Engineer: The target is a flavin reductase like domain-containing protein.

Target sequence: MSVKEINPLEMKDNVFRLIGQDWLLVSAANGGKTNGMTASWGGFGVLWARPVAFIFIRPTRYTKELVDAQPHMTLSVFDRSMKPMMNYFGTVSGRDEDKIAKSGLTPAERDGYTYFEEARLSIFAKKLYAQPLEEKYFTSTPDAARPKEDPRIYYPERDYHTMYVAEIEKVLIRE

Starting binder: GEEDVLKLDYTDPENRLKAFDAFERIVERIRRSGRKATEEEIALLLKILRKMSKASKLGDGDLQDIMADQLVRLLEQ

Modelled complex:
């Protein structure tokens, strides 16, 4: 398959659909190991004069260990037909299985990043900042009558995500 | 029925996938109908989500967040 490098400013995807409906596979490689996790949250924007991705990872994810051990992550978007594979990545821990081998994805390398040939969009991002979300910084007030107005409803196990801010260094699209 | 997924062992990733699929089928059925979810449907979805959240550390992905978002949007309808 051939890929084309584009500038982040050339991306034409609606980011709410891209992330919230098509989802991301967030992946990293370290020490010869590669793993990924399914994510439906995140963002793209401009910060510190750079195009950045905002990526959220819960503390217990194996992928977080790989992301934290080195500076790079890859954000991959697949065609809708690949949703069963994305579901698989969302349920199984890479601690327990070789998810890449069982997924049928074809890993490739470019510019120090691991990506997947089957992805229609690959975003190479280098971490600049990481901050765990902390309960004390939620500005909403818990209200038993309006529970969905409090984002802490997403954390019944108190496993708050870490927010990563990562510079988008390269975007690949599959032709 | 669909309540049978509550009896599954959620430490097994295949069962978590079955639970996720059942959750999505229930949500999609409600959304296609245009009606509000019943209290019984919301209670079932919350029970499935709670089991998935408790098993979250055994997985490596955010299906629980996908499920929670779907439930929040149903409650906003």
């Amino acid at each position: 398959m051939s890929v084309k490098e584009i500038n982040p400013l050339e991306m034409k995807d609606n980011v709410f659909r891209l992330i919230g409906q098509d989802w991301l596979l967030v992946s990293a490689a370290n020490g010869g190991k590669t793993n990924g996790m399914t994510a439906s949250w995140g963002g793209f924007g401009v910060l510190w004069a750079r195009p950045v991705a905002f990526i959220f990872i819960r503390p217990t994810r194996y992928t977080k260990e790989l992301v934290d051990a080195q500076p790079h992550m890859t954000l991959s978007v697949f065609d809708r037909s690949m949703k069963p594979m994305m579901n698989y990545f969302g349920t199984v821990s890479g601690r327990d299985e070789d998810k890449i081998a069982k997924s049928g994805l074809t890993p490739a390398e470019r510019d120090g990043y691991t990506y997947f040939e089957e992805a229609r969009l690959s975003i190479f991002a280098k971490k600049l900042y990481a901050q765990p979300l902390e309960e004390k910084y939620f500005t909403s007030t818990p209200d038993a009558a309006r529970p969905k107005e409090d984002p802490r409803i997403y954390y019944p196990e108190r496993d708050y995500h870490t927010m990563y801010v990562a510079e988008i260094e390269k975007v690949l699209i599959r032709e | 029925g669909e309540e049978d997924v509550l009896k599954l062992d959620y430490t097994d990733p295949e069962n978590r996938l079955k639970a996720f699929d059942a959750f999505e089928r229930i949500v999609e059925r409600i959304r296609r109908s245009g009606r509000k979810a019943t209290e019984e449907e919301i209670a079932l979805l919350l029970k499935i989500l709670r089991k998935m959240s408790k098993a979250s550390k055994l997985g490596d992905g955010d299906l629980q967040d996908i499920m929670a978002d779907q439930l929040v949007r149903l409650l906003e309808q």

Analyst: The structures are modeled, so every binding effect here is a prediction rather than a measurement.

Engineer: The first variant makes the binder swaps p.Asp60Arg, p.Gly61Val, p.Asp65Ile and p.Asp69Ile. Asp60 bonds to target Asn35, Tyr62, Thr63 and Lys99, and Gly61 to target Arg61. Asp65 pairs with target Arg58, and Asp69 hydrogen-bonds to target Trp41 and Tyr154. What happens?

Analyst: It ranks far worse, so the starting design remains the current lead, the base for new variants until one outranks it. No reliable pose emerges. Removing three carboxylates probably strips away much of the polar attachment.

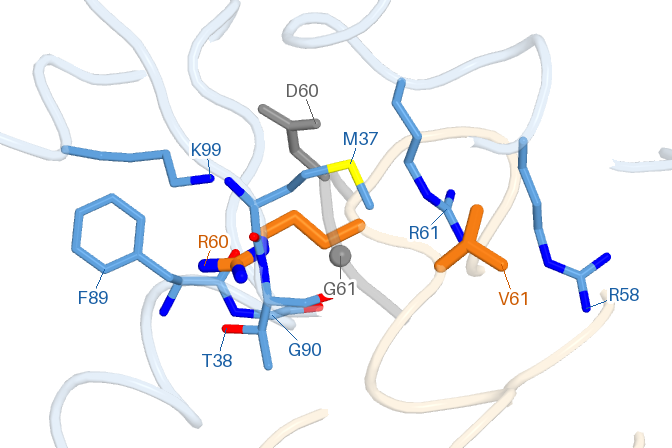
Binder p.Asp60Arg and p.Gly61Val are overlaid on the earlier pose, with old side chains gray, new ones orange, and target residues, including Arg61 and Lys99, blue. Here and below, any dashes link polar atoms that lie close in one sampled model; the text goes by what most predictions agree on, which may be fewer bonds.

Engineer: What about p.Leu58His, p.Asp62Gly and p.Leu63Val? Leu58 grazes target Ser93 and Asp96, Asp62 bonds to target Thr38 and Arg61, and Leu63 rests against target Gly90 and Thr91.

Analyst: That ranks worse. Binder Gly62 keeps the backbone bond to target Thr38 but loses the salt bridge to target Arg61. This may be the cost, since the other two positions keep their contacts.

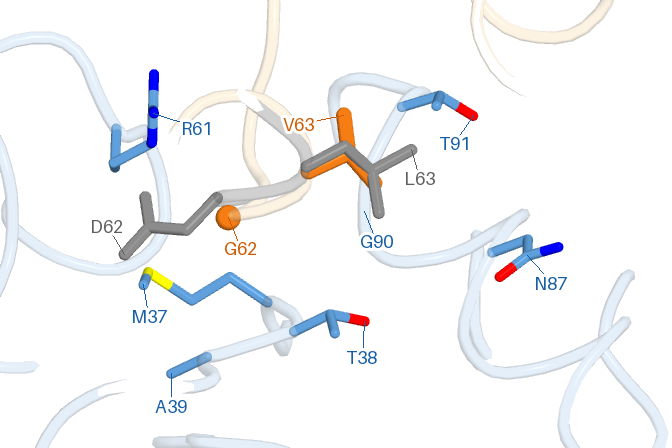
Binder p.Asp62Gly and p.Leu63Val appear with target Thr38, Arg61 and Gly90.

Engineer: And p.Glu28Asp, p.Ser56Gln, p.Gly59Met and p.Ala68Leu? Glu28 has no stable contact, Ser56 hydrogen-bonds to target Arg61, loop residue Gly59 skims the surface around target Thr91, and Ala68 meets target Tyr154.

Analyst: This ranks better and becomes the current lead. Binder Gln56 adds a hydrogen bond to target Asp159, Met59 lies against target Thr91 with its backbone bonded to target Arg61, and Leu68 reaches target Ile153. Longer side chains plausibly fill unused space, though no swap is isolated.

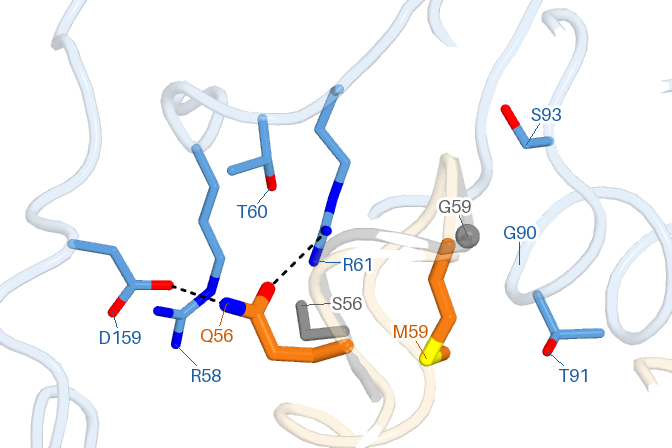
Binder p.Ser56Gln and p.Gly59Met appear with target Arg61, Thr91 and Asp159.

Engineer: Next come p.Asp21Glu, p.Arg25Ser, p.Leu63Ala and p.Leu75Glu. Asp21 grazes target Asn87, Arg25 has no stable partner, Leu63 contacts target Asn87, Gly90 and Thr91, and Leu75's backbone bonds to target Lys148.

Analyst: The variant ranks better, and all four swaps carry forward. Binder Glu75 forms a salt bridge with target Lys148, as does binder Glu14 with target Lys102. Ala63 keeps the backbone bond to target Gly90. Charge pairing and reduced bulk may both help.

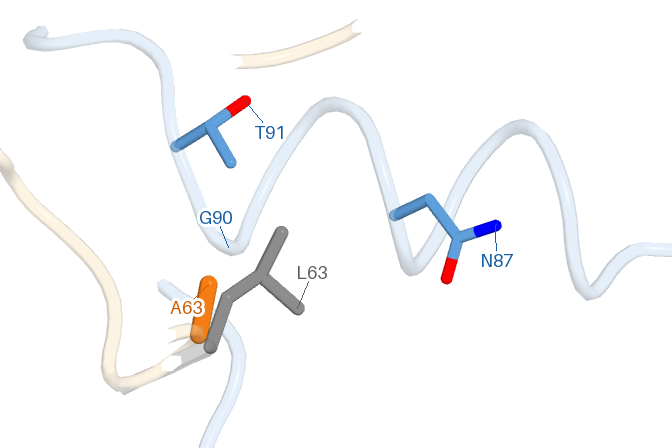
Binder p.Leu63Ala is shown with target Asn87, Gly90 and Thr91.

Engineer: How do p.Leu17Gly, p.Glu24Gln, p.Ala63Val and p.Leu68Tyr fare? Leu17 sits against target Asn87 and Tyr88, Glu24 brushes target Trp23, Ala63 meets target Gly90, and Leu68 covers target Ile153 and Tyr154.

Analyst: They rank worse. Binder Gly17 gives up leucine's packing, Val63 loses the backbone bond to target Gly90, and Tyr68 misses target Ile153. Any of these could loosen the fit.

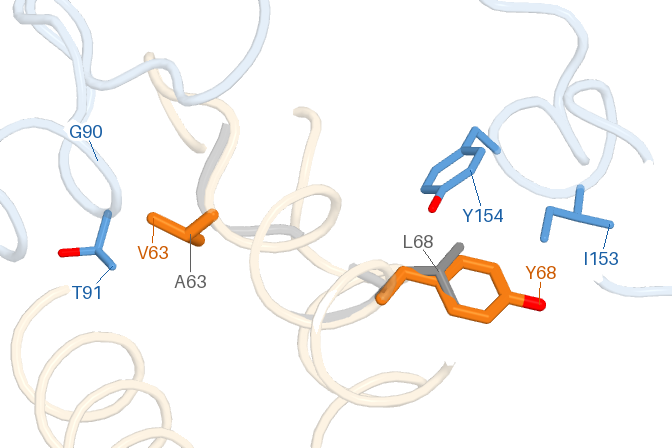
Binder p.Leu68Tyr and p.Ala63Val appear with target Gly90, Ile153 and Tyr154.

Engineer: What of p.Glu2Asp, p.Arg32Ala and p.Lys57Pro? Only Lys57, in the third helix, has a stable contact, with target Thr60.

Analyst: The ranking is essentially unchanged, and the swaps are not kept. Binder Pro57 only grazes target Thr60, while binder Glu24 gains a hydrogen bond to target Asn87. Small gains and losses may cancel.

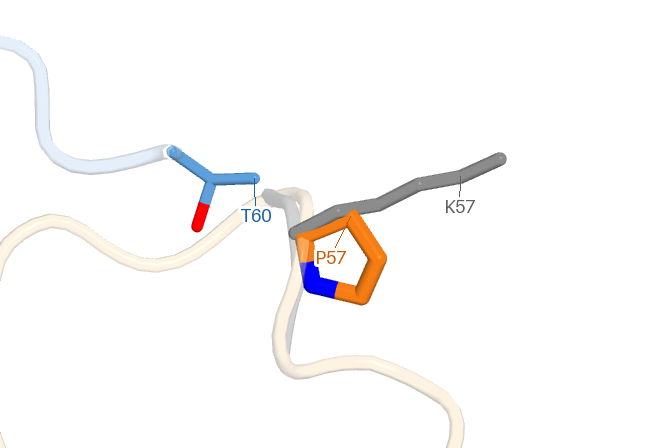
Binder p.Lys57Pro is shown with target Thr60.

Engineer: Consider p.Leu17Ala, p.Phe20Val, p.Leu58Phe and p.Ile66Val. Leu17 and Phe20 share target Asn87, Leu58 skims target Ser93, and Ile66 contacts target Trp23 and Ser40.

Analyst: This set ranks far worse. Binder Ala17 and Val20 lose most of their contact, Phe58 touches only lightly, and Val66 no longer reaches target Ser40. The shorter side chains probably leave gaps.

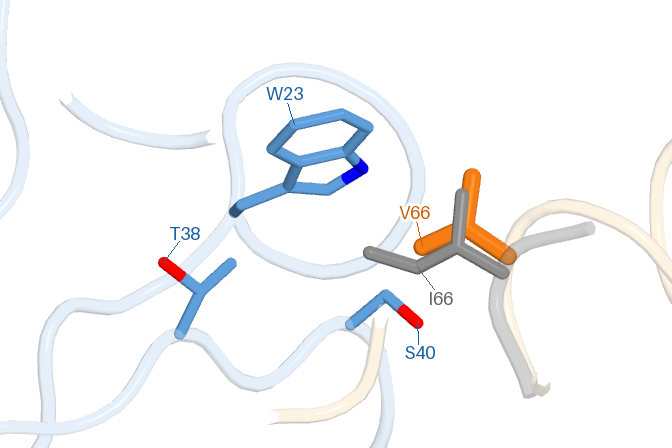
Binder p.Ile66Val appears with target Trp23, Thr38 and Ser40.

Engineer: And p.Arg16Val, p.Asp60Gln and p.Asp69Val? Arg16 bonds to target Thr91's backbone, Asp60 to a network including target Asn35 and Lys99, and Asp69 to target Trp41 and Tyr154.

Analyst: Together they rank far worse. Binder Gln60 retains bonds to target Tyr62 and Thr63 but loses target Asn35 and Lys99, and neither valine keeps its predecessor's hydrogen bonds. Lost charge and polar bonding are the likely causes.

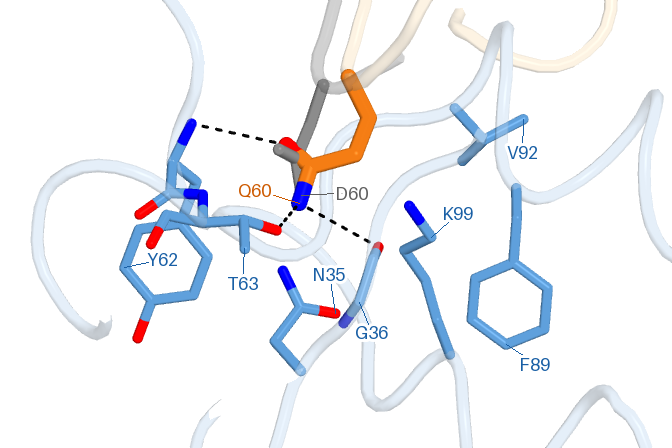
Binder p.Asp60Gln is drawn with target Asn35, Thr63 and Lys99.

Engineer: What follows from p.Leu17Ser, p.Phe20His, p.Glu24His and p.Asp69Val? Leu17 and Phe20 together cover target Trp23, Asn87, Tyr88 and Thr91, Glu24 skirts that patch, and Asp69 bonds to target Trp41 and Tyr154.

Analyst: The result ranks far worse, with no dependable pose. Polar replacements may spoil the second helix's packing, and valine's side chain cannot accept hydrogen bonds.

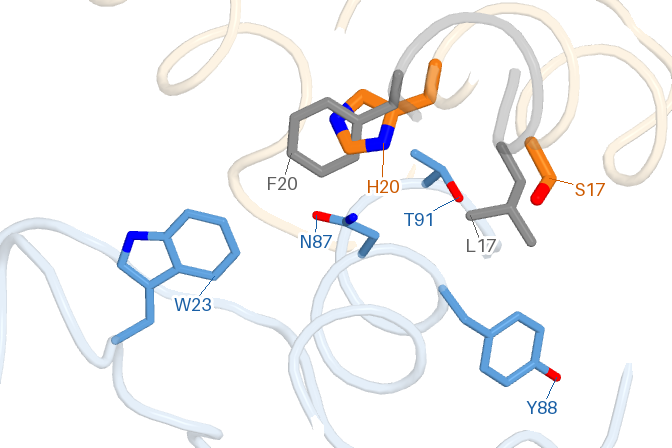
Binder p.Phe20His and p.Leu17Ser appear with target Trp23, Asn87 and Tyr88.

Engineer: How about p.Arg16Thr, p.Lys57His and p.Ala63Asn? The old residues contact target Thr91, Thr60 and Gly90, respectively.

Analyst: That variant ranks far worse. Binder Thr16 and His57 make only glancing contact. Asn63 adds contact with target Thr91, but binder Gln56, Met59 and Asp62 lose bonds to target Arg61. Extra bulk at binder position 63 might displace the adjoining loop.

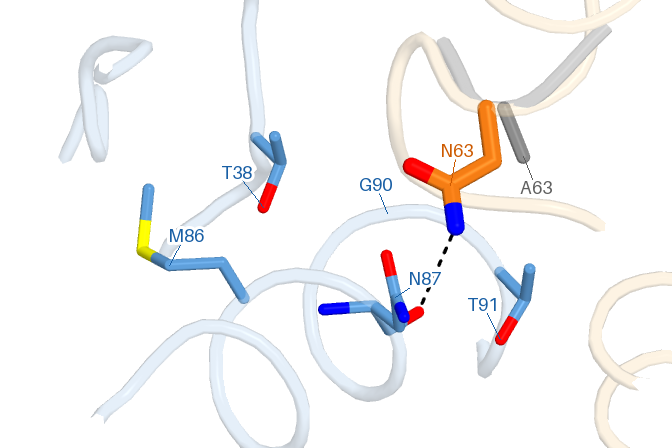
Binder p.Ala63Asn is shown with target Asn87, Gly90 and Thr91.

Engineer: Take p.Pro13Lys, p.Asp62Gly and p.Glu75Gln. Pro13 rests on target Val92, while Asp62 and Glu75 form salt bridges with target Arg61 and Lys148, respectively.

Analyst: It ranks far worse. Binder Lys13 gains a salt bridge to target Glu97, but both of those existing bridges disappear. The new pairing apparently cannot compensate.

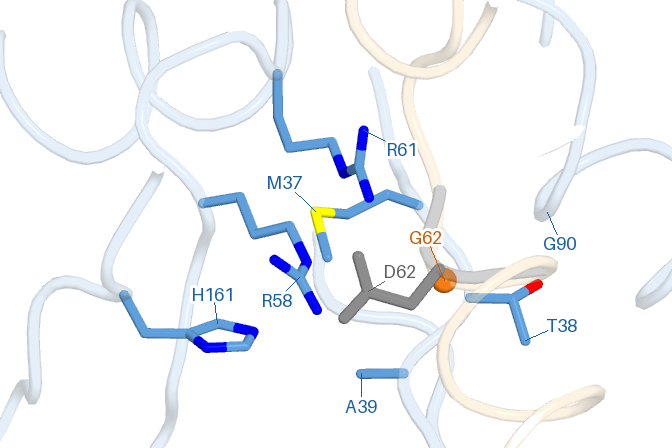
Binder p.Asp62Gly appears with target Thr38, Ala39 and Arg61.

Engineer: What about p.Glu21Ile, p.Asp62Met, p.Ile66Ala and p.Leu68Val? Glu21 grazes target Asn87, Asp62 pairs with target Arg61, Ile66 meets target Trp23 and Ser40, and Leu68 meets target Ile153 and Tyr154.

Analyst: They rank far worse, and the binder cannot be placed reliably. Removing the loop's salt bridge while shrinking two hydrophobic side chains probably weakens predicted binding.

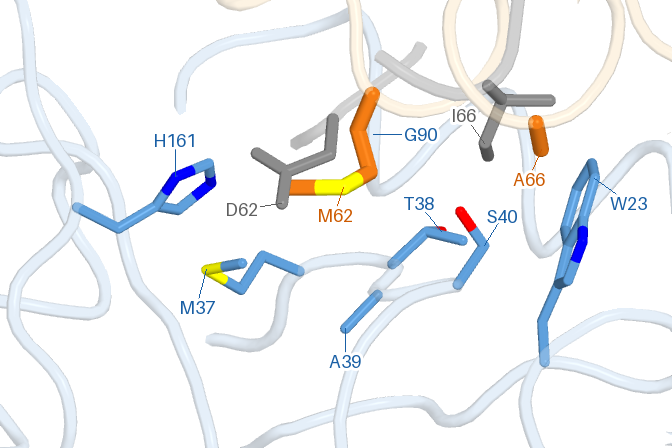
Binder p.Asp62Met and p.Ile66Ala appear with target Trp23, Thr38 and Ser40.

Engineer: And p.Phe20Ser, p.Glu21Gln, p.Asp60Leu and p.Ile66Leu? Phe20 and Ile66 share target Trp23, Glu21 brushes target Asn87, and Asp60 bonds to target Asn35, Thr63 and Lys99.

Analyst: The ranking is far worse, and the pose is uncertain. Leucine cannot reproduce aspartate's polar network, and serine lacks phenylalanine's broad surface, so both changes are plausible causes.

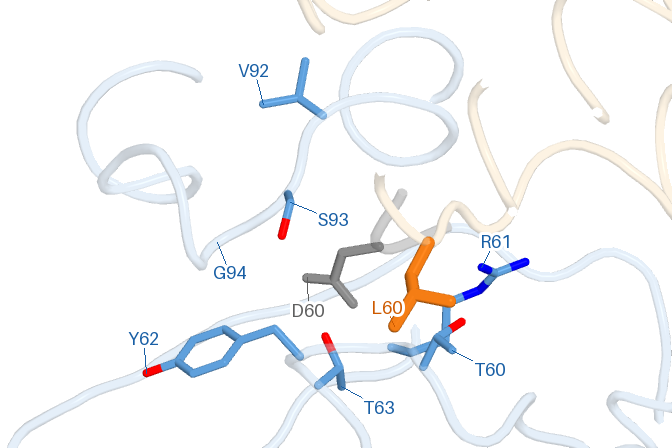
Binder p.Asp60Leu is overlaid on the earlier pose with target Tyr62, Thr63 and Ser93.

Engineer: Next are p.Arg16Gln, p.Lys57Thr, p.Ile66Lys and p.Glu75Gln. The old residues' target partners include Thr91, Thr60, Trp23 and Lys148, respectively.

Analyst: This ranks far worse. Binder Gln16 finds hydrogen bonds to target Ser93 and Asp96, but Thr57 and Gln75 have no stable contacts. Binder Lys66 loses target Ser40 and puts a charge where a hydrophobic group probably fits better.

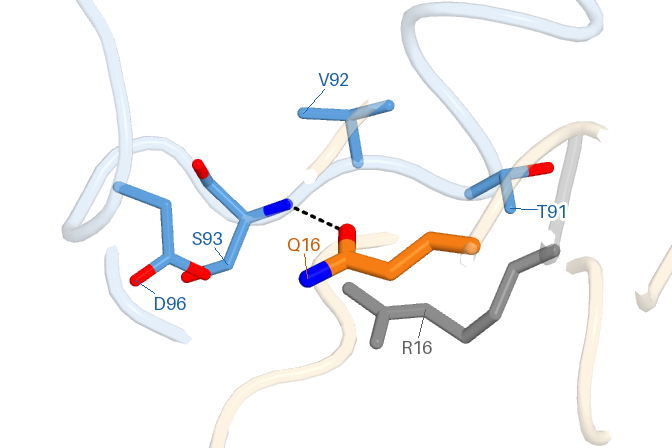
Binder p.Arg16Gln is drawn with target Thr91, Ser93 and Asp96.

Engineer: How do p.Gly61Asn, p.Asp62Met, p.Asp65Tyr and p.Ile66Val do? Gly61 and Asp62 bond to target Arg61, Asp65 contacts target Trp41 and Arg58, and Ile66 meets target Trp23.

Analyst: They rank far worse and give no trustworthy pose. The target's arginines lose acidic partners, and replacing glycine may also strain the binder's loop.

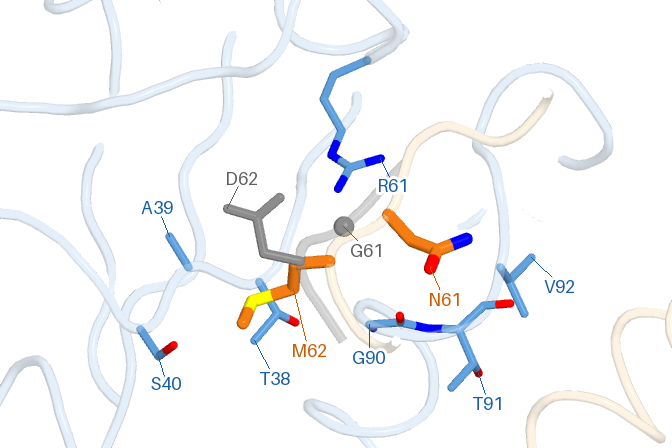
Binder p.Asp62Met and p.Gly61Asn appear with target Thr38, Arg61 and Gly90.

Engineer: What of p.Glu21Gln, p.Asp60Asn and p.Asp69Ile? Glu21 skims target Asn87, Asp60 pairs with target Lys99 amid its hydrogen bonds, and Asp69 bonds to target Trp41 and Tyr154.

Analyst: The variant ranks far worse, without a reliable pose. Asparagine has nearly aspartate's shape, which suggests charge matters at binder position 60, although losing binder Asp69 could also explain the result.

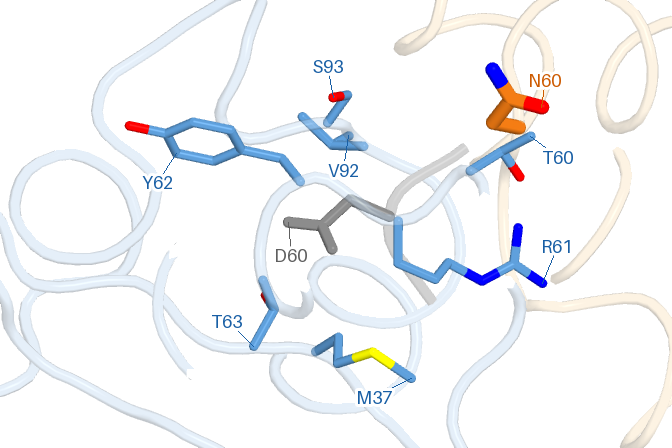
Binder p.Asp60Asn is overlaid on the earlier pose with target Arg61, Tyr62 and Thr63.

Engineer: And p.Glu24Leu, p.Gln64Ala and p.Val72Ile? Glu24 brushes target Trp23, Lys83 and Asn87, Gln64 grazes target Arg58, and Val72 lies against target Lys148.

Analyst: This ranks better and becomes the current lead. Binder Leu24 touches only lightly, Ala64 has no stable contact, and Ile72 stays against target Lys148, so their contacts explain little. Binder Asp65 gains a salt bridge to target Arg61, perhaps because its smaller neighbor leaves room.

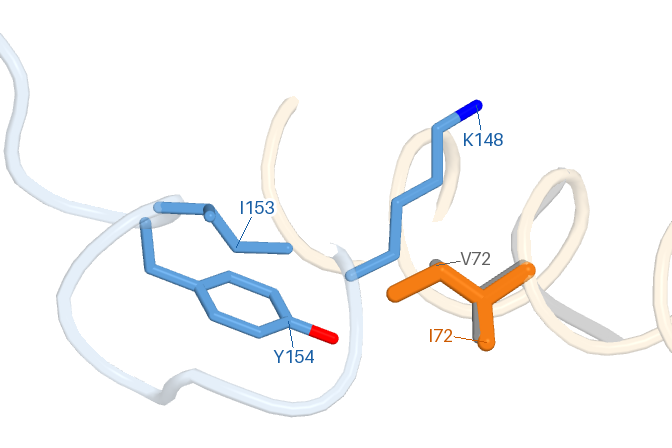
Binder p.Val72Ile is shown with target Lys148, Ile153 and Tyr154.

Engineer: What about p.Asp62Ile, p.Asp69Met, p.Ile72Tyr and p.Glu76Arg? Asp62 bonds to target Thr38 and Arg61, and Asp69 to target Trp41 and Tyr154. Ile72 meets target Lys148, and Glu76 has no stable partner.

Analyst: They rank far worse. Binder Ile62 sits against target Thr38, Ala39 and Ser40 without the old bonds, Met69 and Arg76 merely graze the surface, and Tyr72 still meets target Lys148. Nonpolar contact seems a poor substitute for the aspartates' bonds.

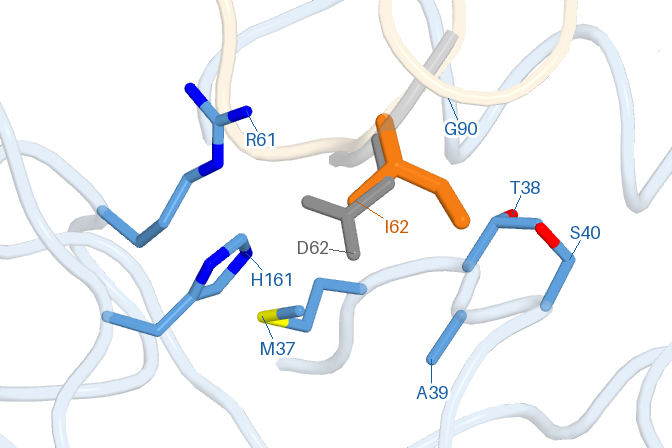
Binder p.Asp62Ile appears with target Thr38, Ala39, Ser40 and Arg61.

Engineer: Which design is best overall?

Analyst: The current lead, which ranks far better than the start and has a confidently predicted interface. It carries p.Asp21Glu, p.Glu24Leu, p.Arg25Ser, p.Glu28Asp, p.Ser56Gln, p.Gly59Met, p.Leu63Ala, p.Gln64Ala, p.Ala68Leu, p.Val72Ile and p.Leu75Glu.

Final binder: GEEDVLKLDYTDPENRLKAFEAFLSIVDRIRRSGRKATEEEIALLLKILRKMSKAQKLMDGDAADIMLDQLIRLEEQ

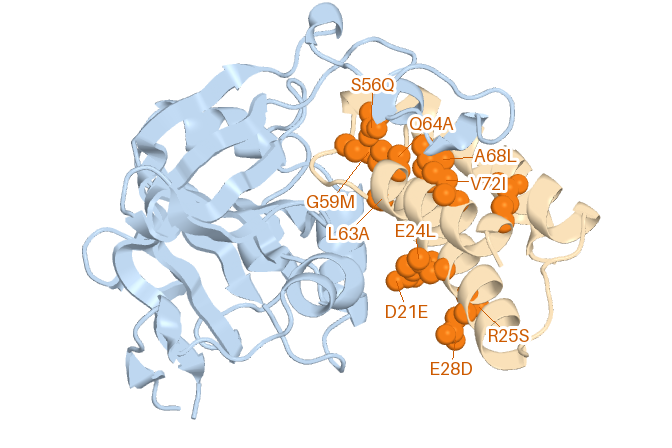
The final complex shows the target in pale blue and the binder in pale orange, with side chains that differ from the start as orange spheres.

Engineer: What does this target want from a binder?

Analyst: The predictions favor an acidic loop and fourth helix. Binder Asp60 engages target Asn35, Thr63 and Lys99, binder Asp62 and Asp65 between them pair with target Arg58 and Arg61, and binder Asp69 hydrogen-bonds to target Trp41 and Tyr154. Binder Glu75 adds a charge partner for target Lys148.

Around these, they favor substantial hydrophobic side chains: binder Leu17 and Phe20 near target Asn87, Met59 on target Thr91, Ile66 on target Trp23, and Leu68 on target Ile153 and Tyr154. Binder Arg16 and Gln56 supply long hydrogen-bonding side chains, while small residues seem to suit binder positions 61 and 63, where the backbone makes the bonds.

The predictions disfavor neutralizing those acids, shrinking the hydrophobic residues or making them polar, and adding bulk at the small positions. Because the swaps always come in groups, each single-position preference remains an inference.